# Substitutions in a minibinder against a HotDog domain protein

The target was an acyl-CoA thioesterase-like N-terminal HotDog domain-containing protein from Alphaproteobacteria.

Target sequence: MIQDFLTKLKNRQEFDQSLDISPYAKMMGFRLMREGGELTTVMKFNADLVGSPFPPALHGGTIASLLEMAALMQLIWTIDMTDNSQPFPKTIDVTIDYLRSGKPVDTYARAKVFRRGRRFATLHSEAWQIDQKKPIAAAMLHFQMID

Starting binder sequence: MLEELREIKRRILAKYGDPEAFDEDVLNRIADDINERARGFVDDPEALKFMLFDLGQELLTHLFLPSSDGPNLVVRIRVTREGDGFRLELSVVR

All structures and outcomes below were predicted computationally, and none was measured in a laboratory.

## 1. I77V

I77V, in the binder's first strand, was predicted to be neutral. Like isoleucine, valine formed a backbone hydrogen bond with target I96 and rested against target Y98, suggesting that the extra carbon was dispensable. The starting design remained the parent, meaning the best design so far.

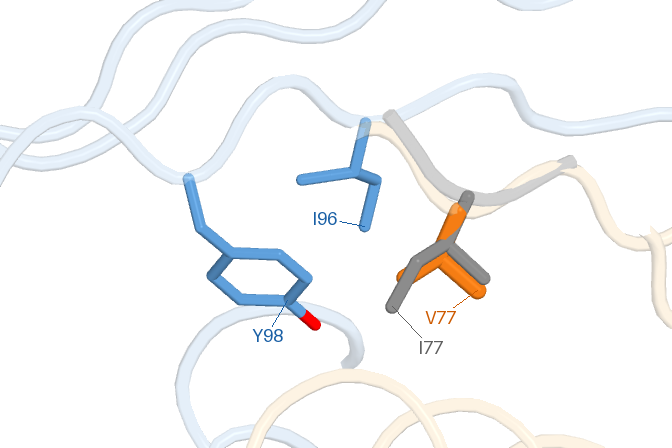
Binder I77V beside target I96 and Y98, with the old side chain gray, the new one orange and target residues blue. Throughout, dashed lines are the polar contacts of just the one model drawn; the text follows the consensus of the predictions, so the two can differ.

## 2. V75P

V75P, in the same strand, was expected to enhance affinity. Proline kept the backbone hydrogen bond to target Y98 and added packing against that residue. Its ring may have supplied a snug nonpolar contact while restraining the backbone. This variant became the parent.

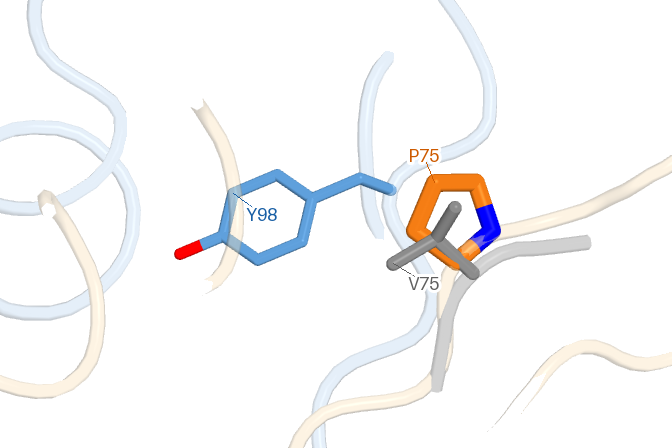
Binder V75P with target Y98.

## 3. E46R, F53T and V74L

Combining E46R and F53T in helix 3 with V74L in strand 1 was predicted to be deleterious, and the parent was retained. Arginine removed a like-charge pairing with target E68. However, threonine reached only target A64, whereas phenylalanine had also covered V94 and I96. Leucine only grazed the target, and binder P75 and R78 lost packing. Reduced hydrophobic coverage was a plausible cause, although no substitution was isolated.

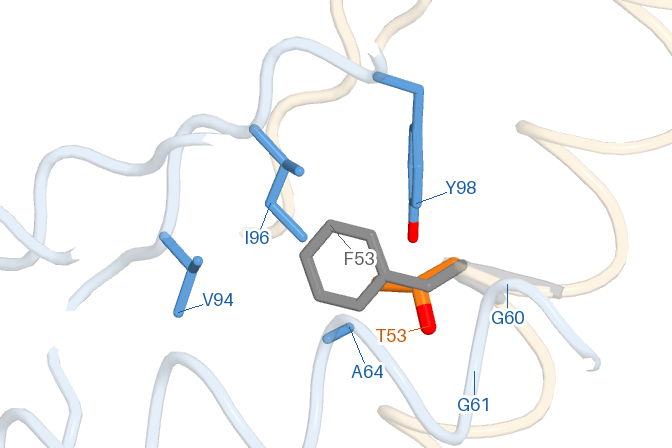
Binder F53T with target residues including A64, V94 and I96.

## 4. K49A

The helix 3 substitution K49A was expected to reduce affinity and was discarded. Lysine had formed a salt bridge with target E68, while alanine made no lasting contact. The loss of this charge pair probably accounted for the result.

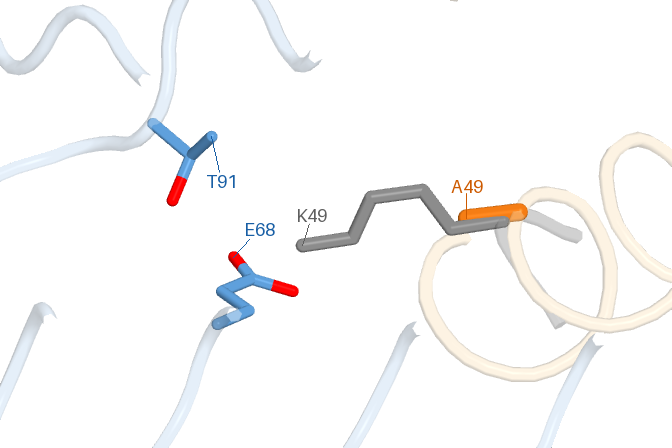
Binder K49A with target E68 and T91.

## 5. E46Q

For E46Q, in helix 3, the prediction was neutral, leaving the parent unchanged. Glutamine preserved the contact with target Y24 and removed the negative charge near target E68. Any repulsion between the two glutamates therefore appeared to cost little.

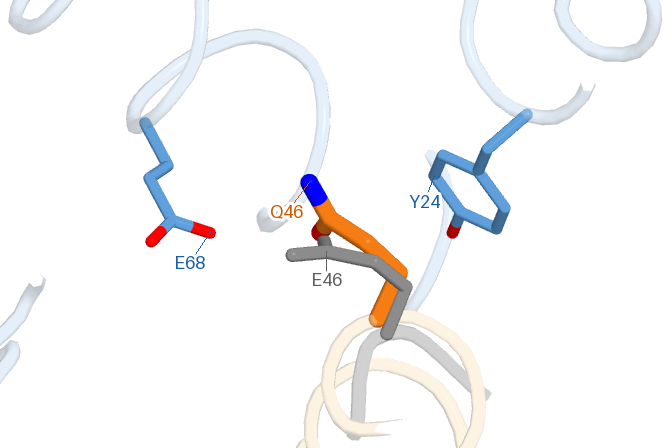
Binder E46Q with target Y24 and E68.

## 6. D25A

D25A, in helix 2, was expected to leave affinity essentially unchanged and was not adopted. Neither side chain engaged the target consistently, as would fit a position outside the interface.

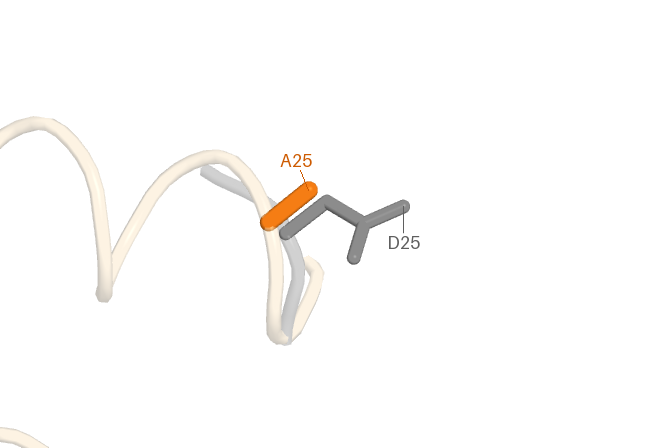
Binder D25A, with no target residue near enough to draw.

## 7. F53V, Q57R and I77F

A variant with F53V and Q57R in helix 3 and I77F in strand 1 was predicted to be strongly deleterious and was rejected. Valine lost target A64 and V94, touching I96 and Y98. Arginine added a hydrogen bond to the backbone of target L58, and phenylalanine kept the contacts of position 77. Binder F50 also exchanged target H59 and T62 for A64, S65 and E68, suggesting that the combination disturbed the seating of the helix.

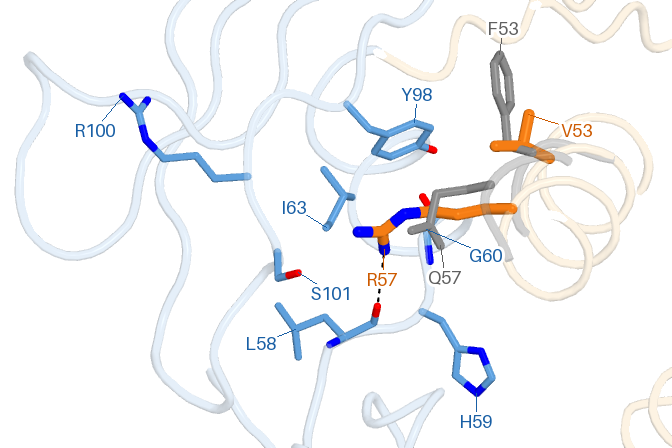
Binder F53V and Q57R with target residues including L58, G60 and Y98.

## 8. Q57E, V74T and I77V

Together, Q57E in helix 3 and V74T and I77V in strand 1 were predicted to be beneficial. Glutamate still lay against target G60 and Y98, threonine retained target D97 but lost L99, and valine preserved the contacts of position 77. These contacts did not explain the gain. I77V had been neutral on an earlier parent, but the individual contributions here were unresolved. All three were carried into the new parent.

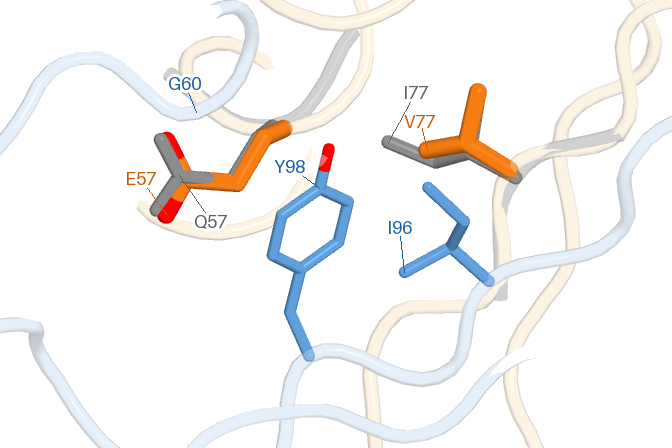
Binder I77V and Q57E with target G60, I96 and Y98.

## 9. P75W, R76F and R81Y

Placing P75W, R76F and R81Y along strand 1 was expected to reduce affinity sharply, so the parent stood. Tryptophan lost the backbone hydrogen bond to target Y98, and phenylalanine lost the salt bridge to target D97. Tyrosine kept the backbone pairing with target I92 but gave up packing there and hydrogen bonds to target T91 and Q144. The aromatic groups collectively seemed ill suited to a strand held by polar interactions.

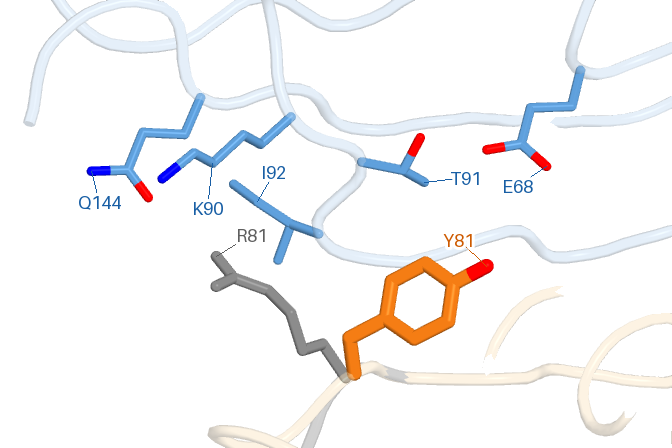
Binder R81Y with target residues including T91, I92 and Q144.

## 10. F53Y, E57N and P75H

The prediction for F53Y and E57N in helix 3 with P75H in strand 1 was strongly deleterious, and none was kept. Tyrosine and asparagine retained their predecessors' contacts. Histidine maintained the backbone bond to target Y98 but lost the packing. That loss, or a tyrosine hydroxyl near nonpolar target A64, V94 and I96, may have contributed.

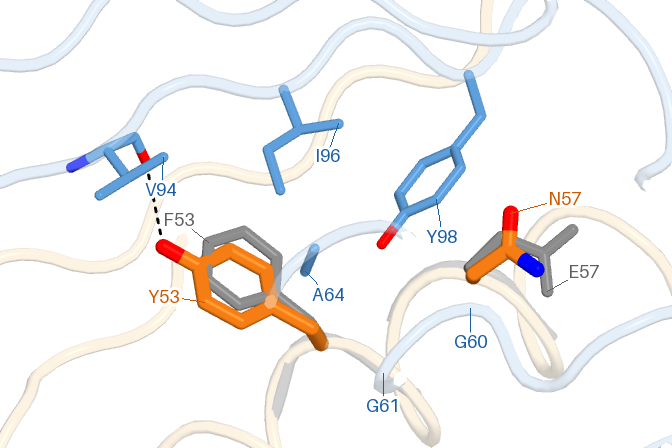
Binder F53Y and E57N with target residues including G60, A64, V94, I96 and Y98.

## 11. P75G

P75G, in strand 1, was expected to reduce affinity and was set aside. Glycine preserved the backbone hydrogen bond to target Y98 but had no side chain to replace the proline ring. Its greater flexibility may have added to the cost.

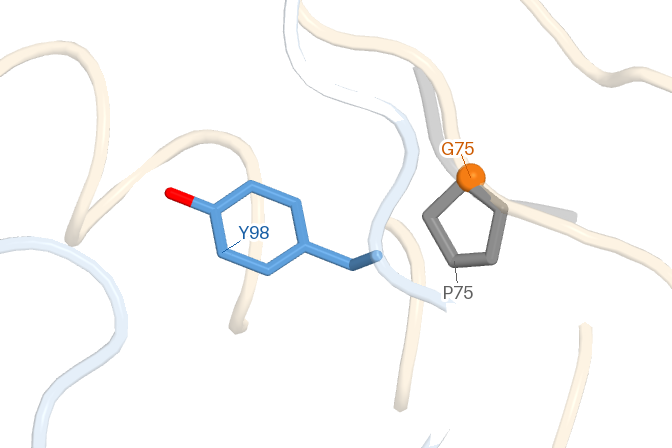
Binder P75G with target Y98.

## 12. R81Q

Farther along strand 1, R81Q was predicted to be neutral and did not replace the parent. Glutamine kept the backbone bond and packing with target I92 but lost the hydrogen bonds to target T91 and Q144. Removal of a positive charge near target K90, along with new contacts from binder R78 and T80 to target D93, may have compensated.

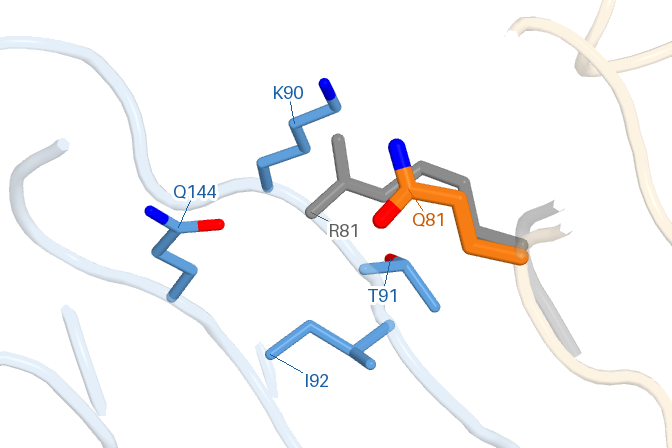
Binder R81Q with target K90, T91, I92 and Q144.

## 13. P75V

The strand 1 reversion P75V was expected to reduce affinity greatly, and proline was retained. Valine held the backbone bond to target Y98 without packing against it, while binder T74 regained target L99. The direction agreed with variant 2, although the contacts did not explain why valine fared worse than glycine.

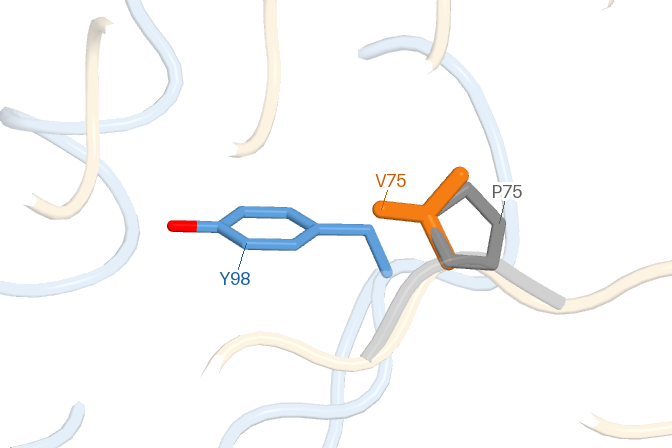
Binder P75V with target Y98.

## 14. F53Y, V79L and V93R

F53Y in helix 3, V79L in strand 1 and V93R in strand 2 were jointly predicted to be highly deleterious and were dropped. Tyrosine and leucine preserved the existing contacts, and arginine gained a salt bridge to target D97, so the contacts offered no explanation. F53Y was shared with variant 10, which cast suspicion on its hydroxyl, but it was never tested alone.

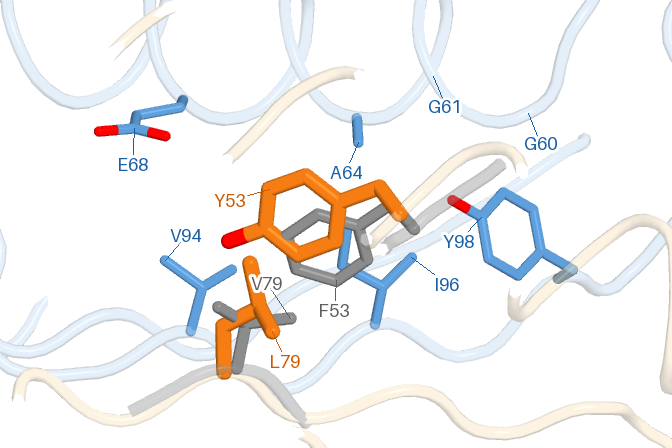
Binder F53Y and V79L with target residues including A64, V94 and I96.

## 15. V79F

Reduced affinity was expected for V79F, in strand 1, and the parent was kept. The backbone hydrogen bond to target V94 persisted, and binder T74 gained contact with target L99. No lost contact accounted for the decline, though the larger ring may have been difficult to accommodate.

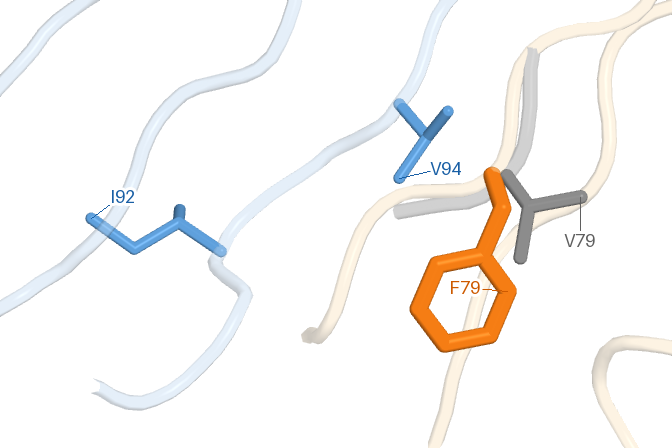
Binder V79F with target I92 and V94.

## 16. P75L

P75L, in strand 1, was predicted to be deleterious and was not carried forward. Leucine retained the backbone bond to target Y98 but did not reproduce proline's packing. Hydrophobicity alone thus appeared insufficient at this position.

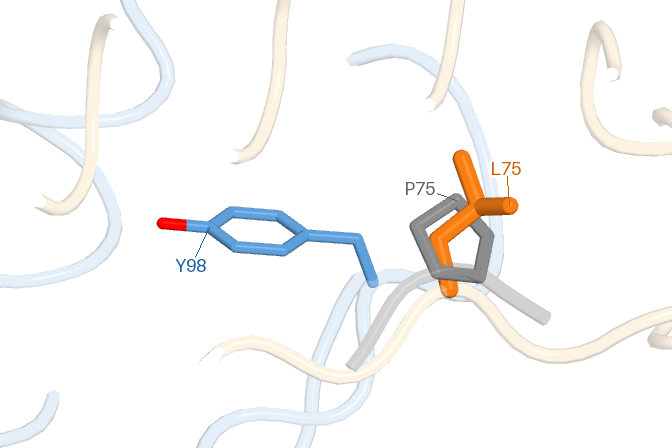
Binder P75L with target Y98.

## 17. E57V, P75L and V77L

E57V in helix 3, combined with P75L and V77L in strand 1, was expected to reduce affinity, leaving the parent in place. Binder positions 57 and 77 kept their contacts, while position 75 again lost its packing against target Y98. Because P75L alone gave a similar outcome, it could have been sufficient to cause the decline.

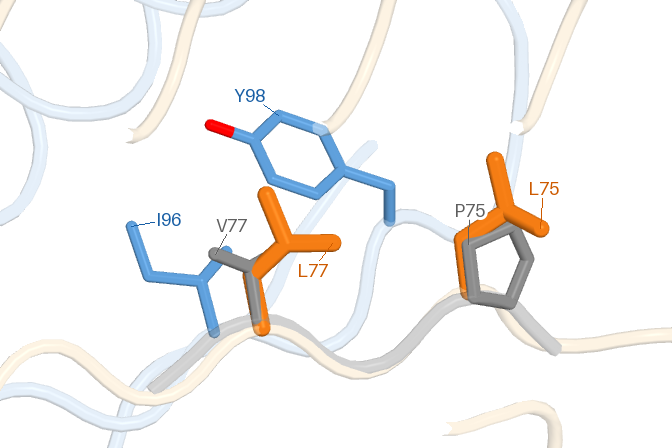
Binder V77L and P75L with target I96 and Y98.

## 18. K49S, F50L and E57D

The helix 3 substitutions K49S, F50L and E57D were predicted to be severely deleterious and were rejected. Serine lost the salt bridge to target E68. Leucine touched target Y24 and S65, leaving the site that phenylalanine had occupied against target M28, H59, G61 and T62. Aspartate kept the contacts of position 57, but binder D54 lost packing with target G61. The missing salt bridge probably contributed, as in variant 4, and the altered packing may have compounded it.

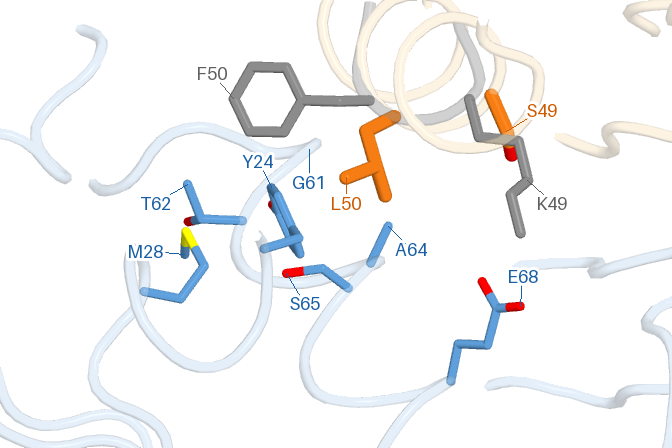
Binder F50L and K49S with target residues including Y24, M28, S65 and E68.

## Final design and target preferences

The best design was variant 8, carrying Q57E, V74T, V75P and I77V. It was expected to have much higher affinity than the starting binder, and its interface was modelled with confidence.

Final binder sequence: MLEELREIKRRILAKYGDPEAFDEDVLNRIADDINERARGFVDDPEALKFMLFDLGEELLTHLFLPSSDGPNLTPRVRVTREGDGFRLELSVVR

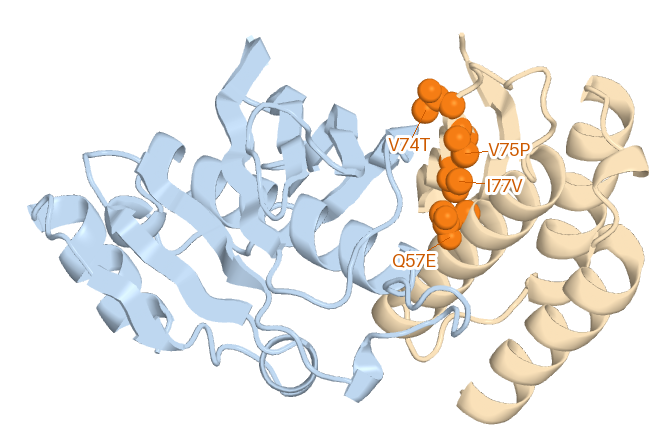
The final complex, with the target pale blue, the binder pale orange and substituted side chains as orange spheres.

The predictions favored a binder strand whose positions 75, 77, 79 and 81 paired with the backbone of target Y98, I96, V94 and I92, respectively. Proline was preferred at 75 over glycine, valine and leucine, and valine at 79 over phenylalanine. Position 77 accepted isoleucine or valine, and 81 accepted arginine or glutamine. Binder R76 and R78 complemented target D97 and D93, although neither was tested alone.

On helix 3, the predictions favored lysine at 49 opposite target E68. The best design also kept phenylalanine at 50 and 53 for packing, and the unvaried D54 for hydrogen bonds to target H59, G60 and G61. Binder E57 and T74 were supported only in combination. The clearest changes to avoid were replacing P75, removing the K49 charge and enlarging V79. Evidence from combined substitutions also argued against smaller or hydroxylated residues at 53, leucine at 50 and multiple aromatic residues along the pairing strand.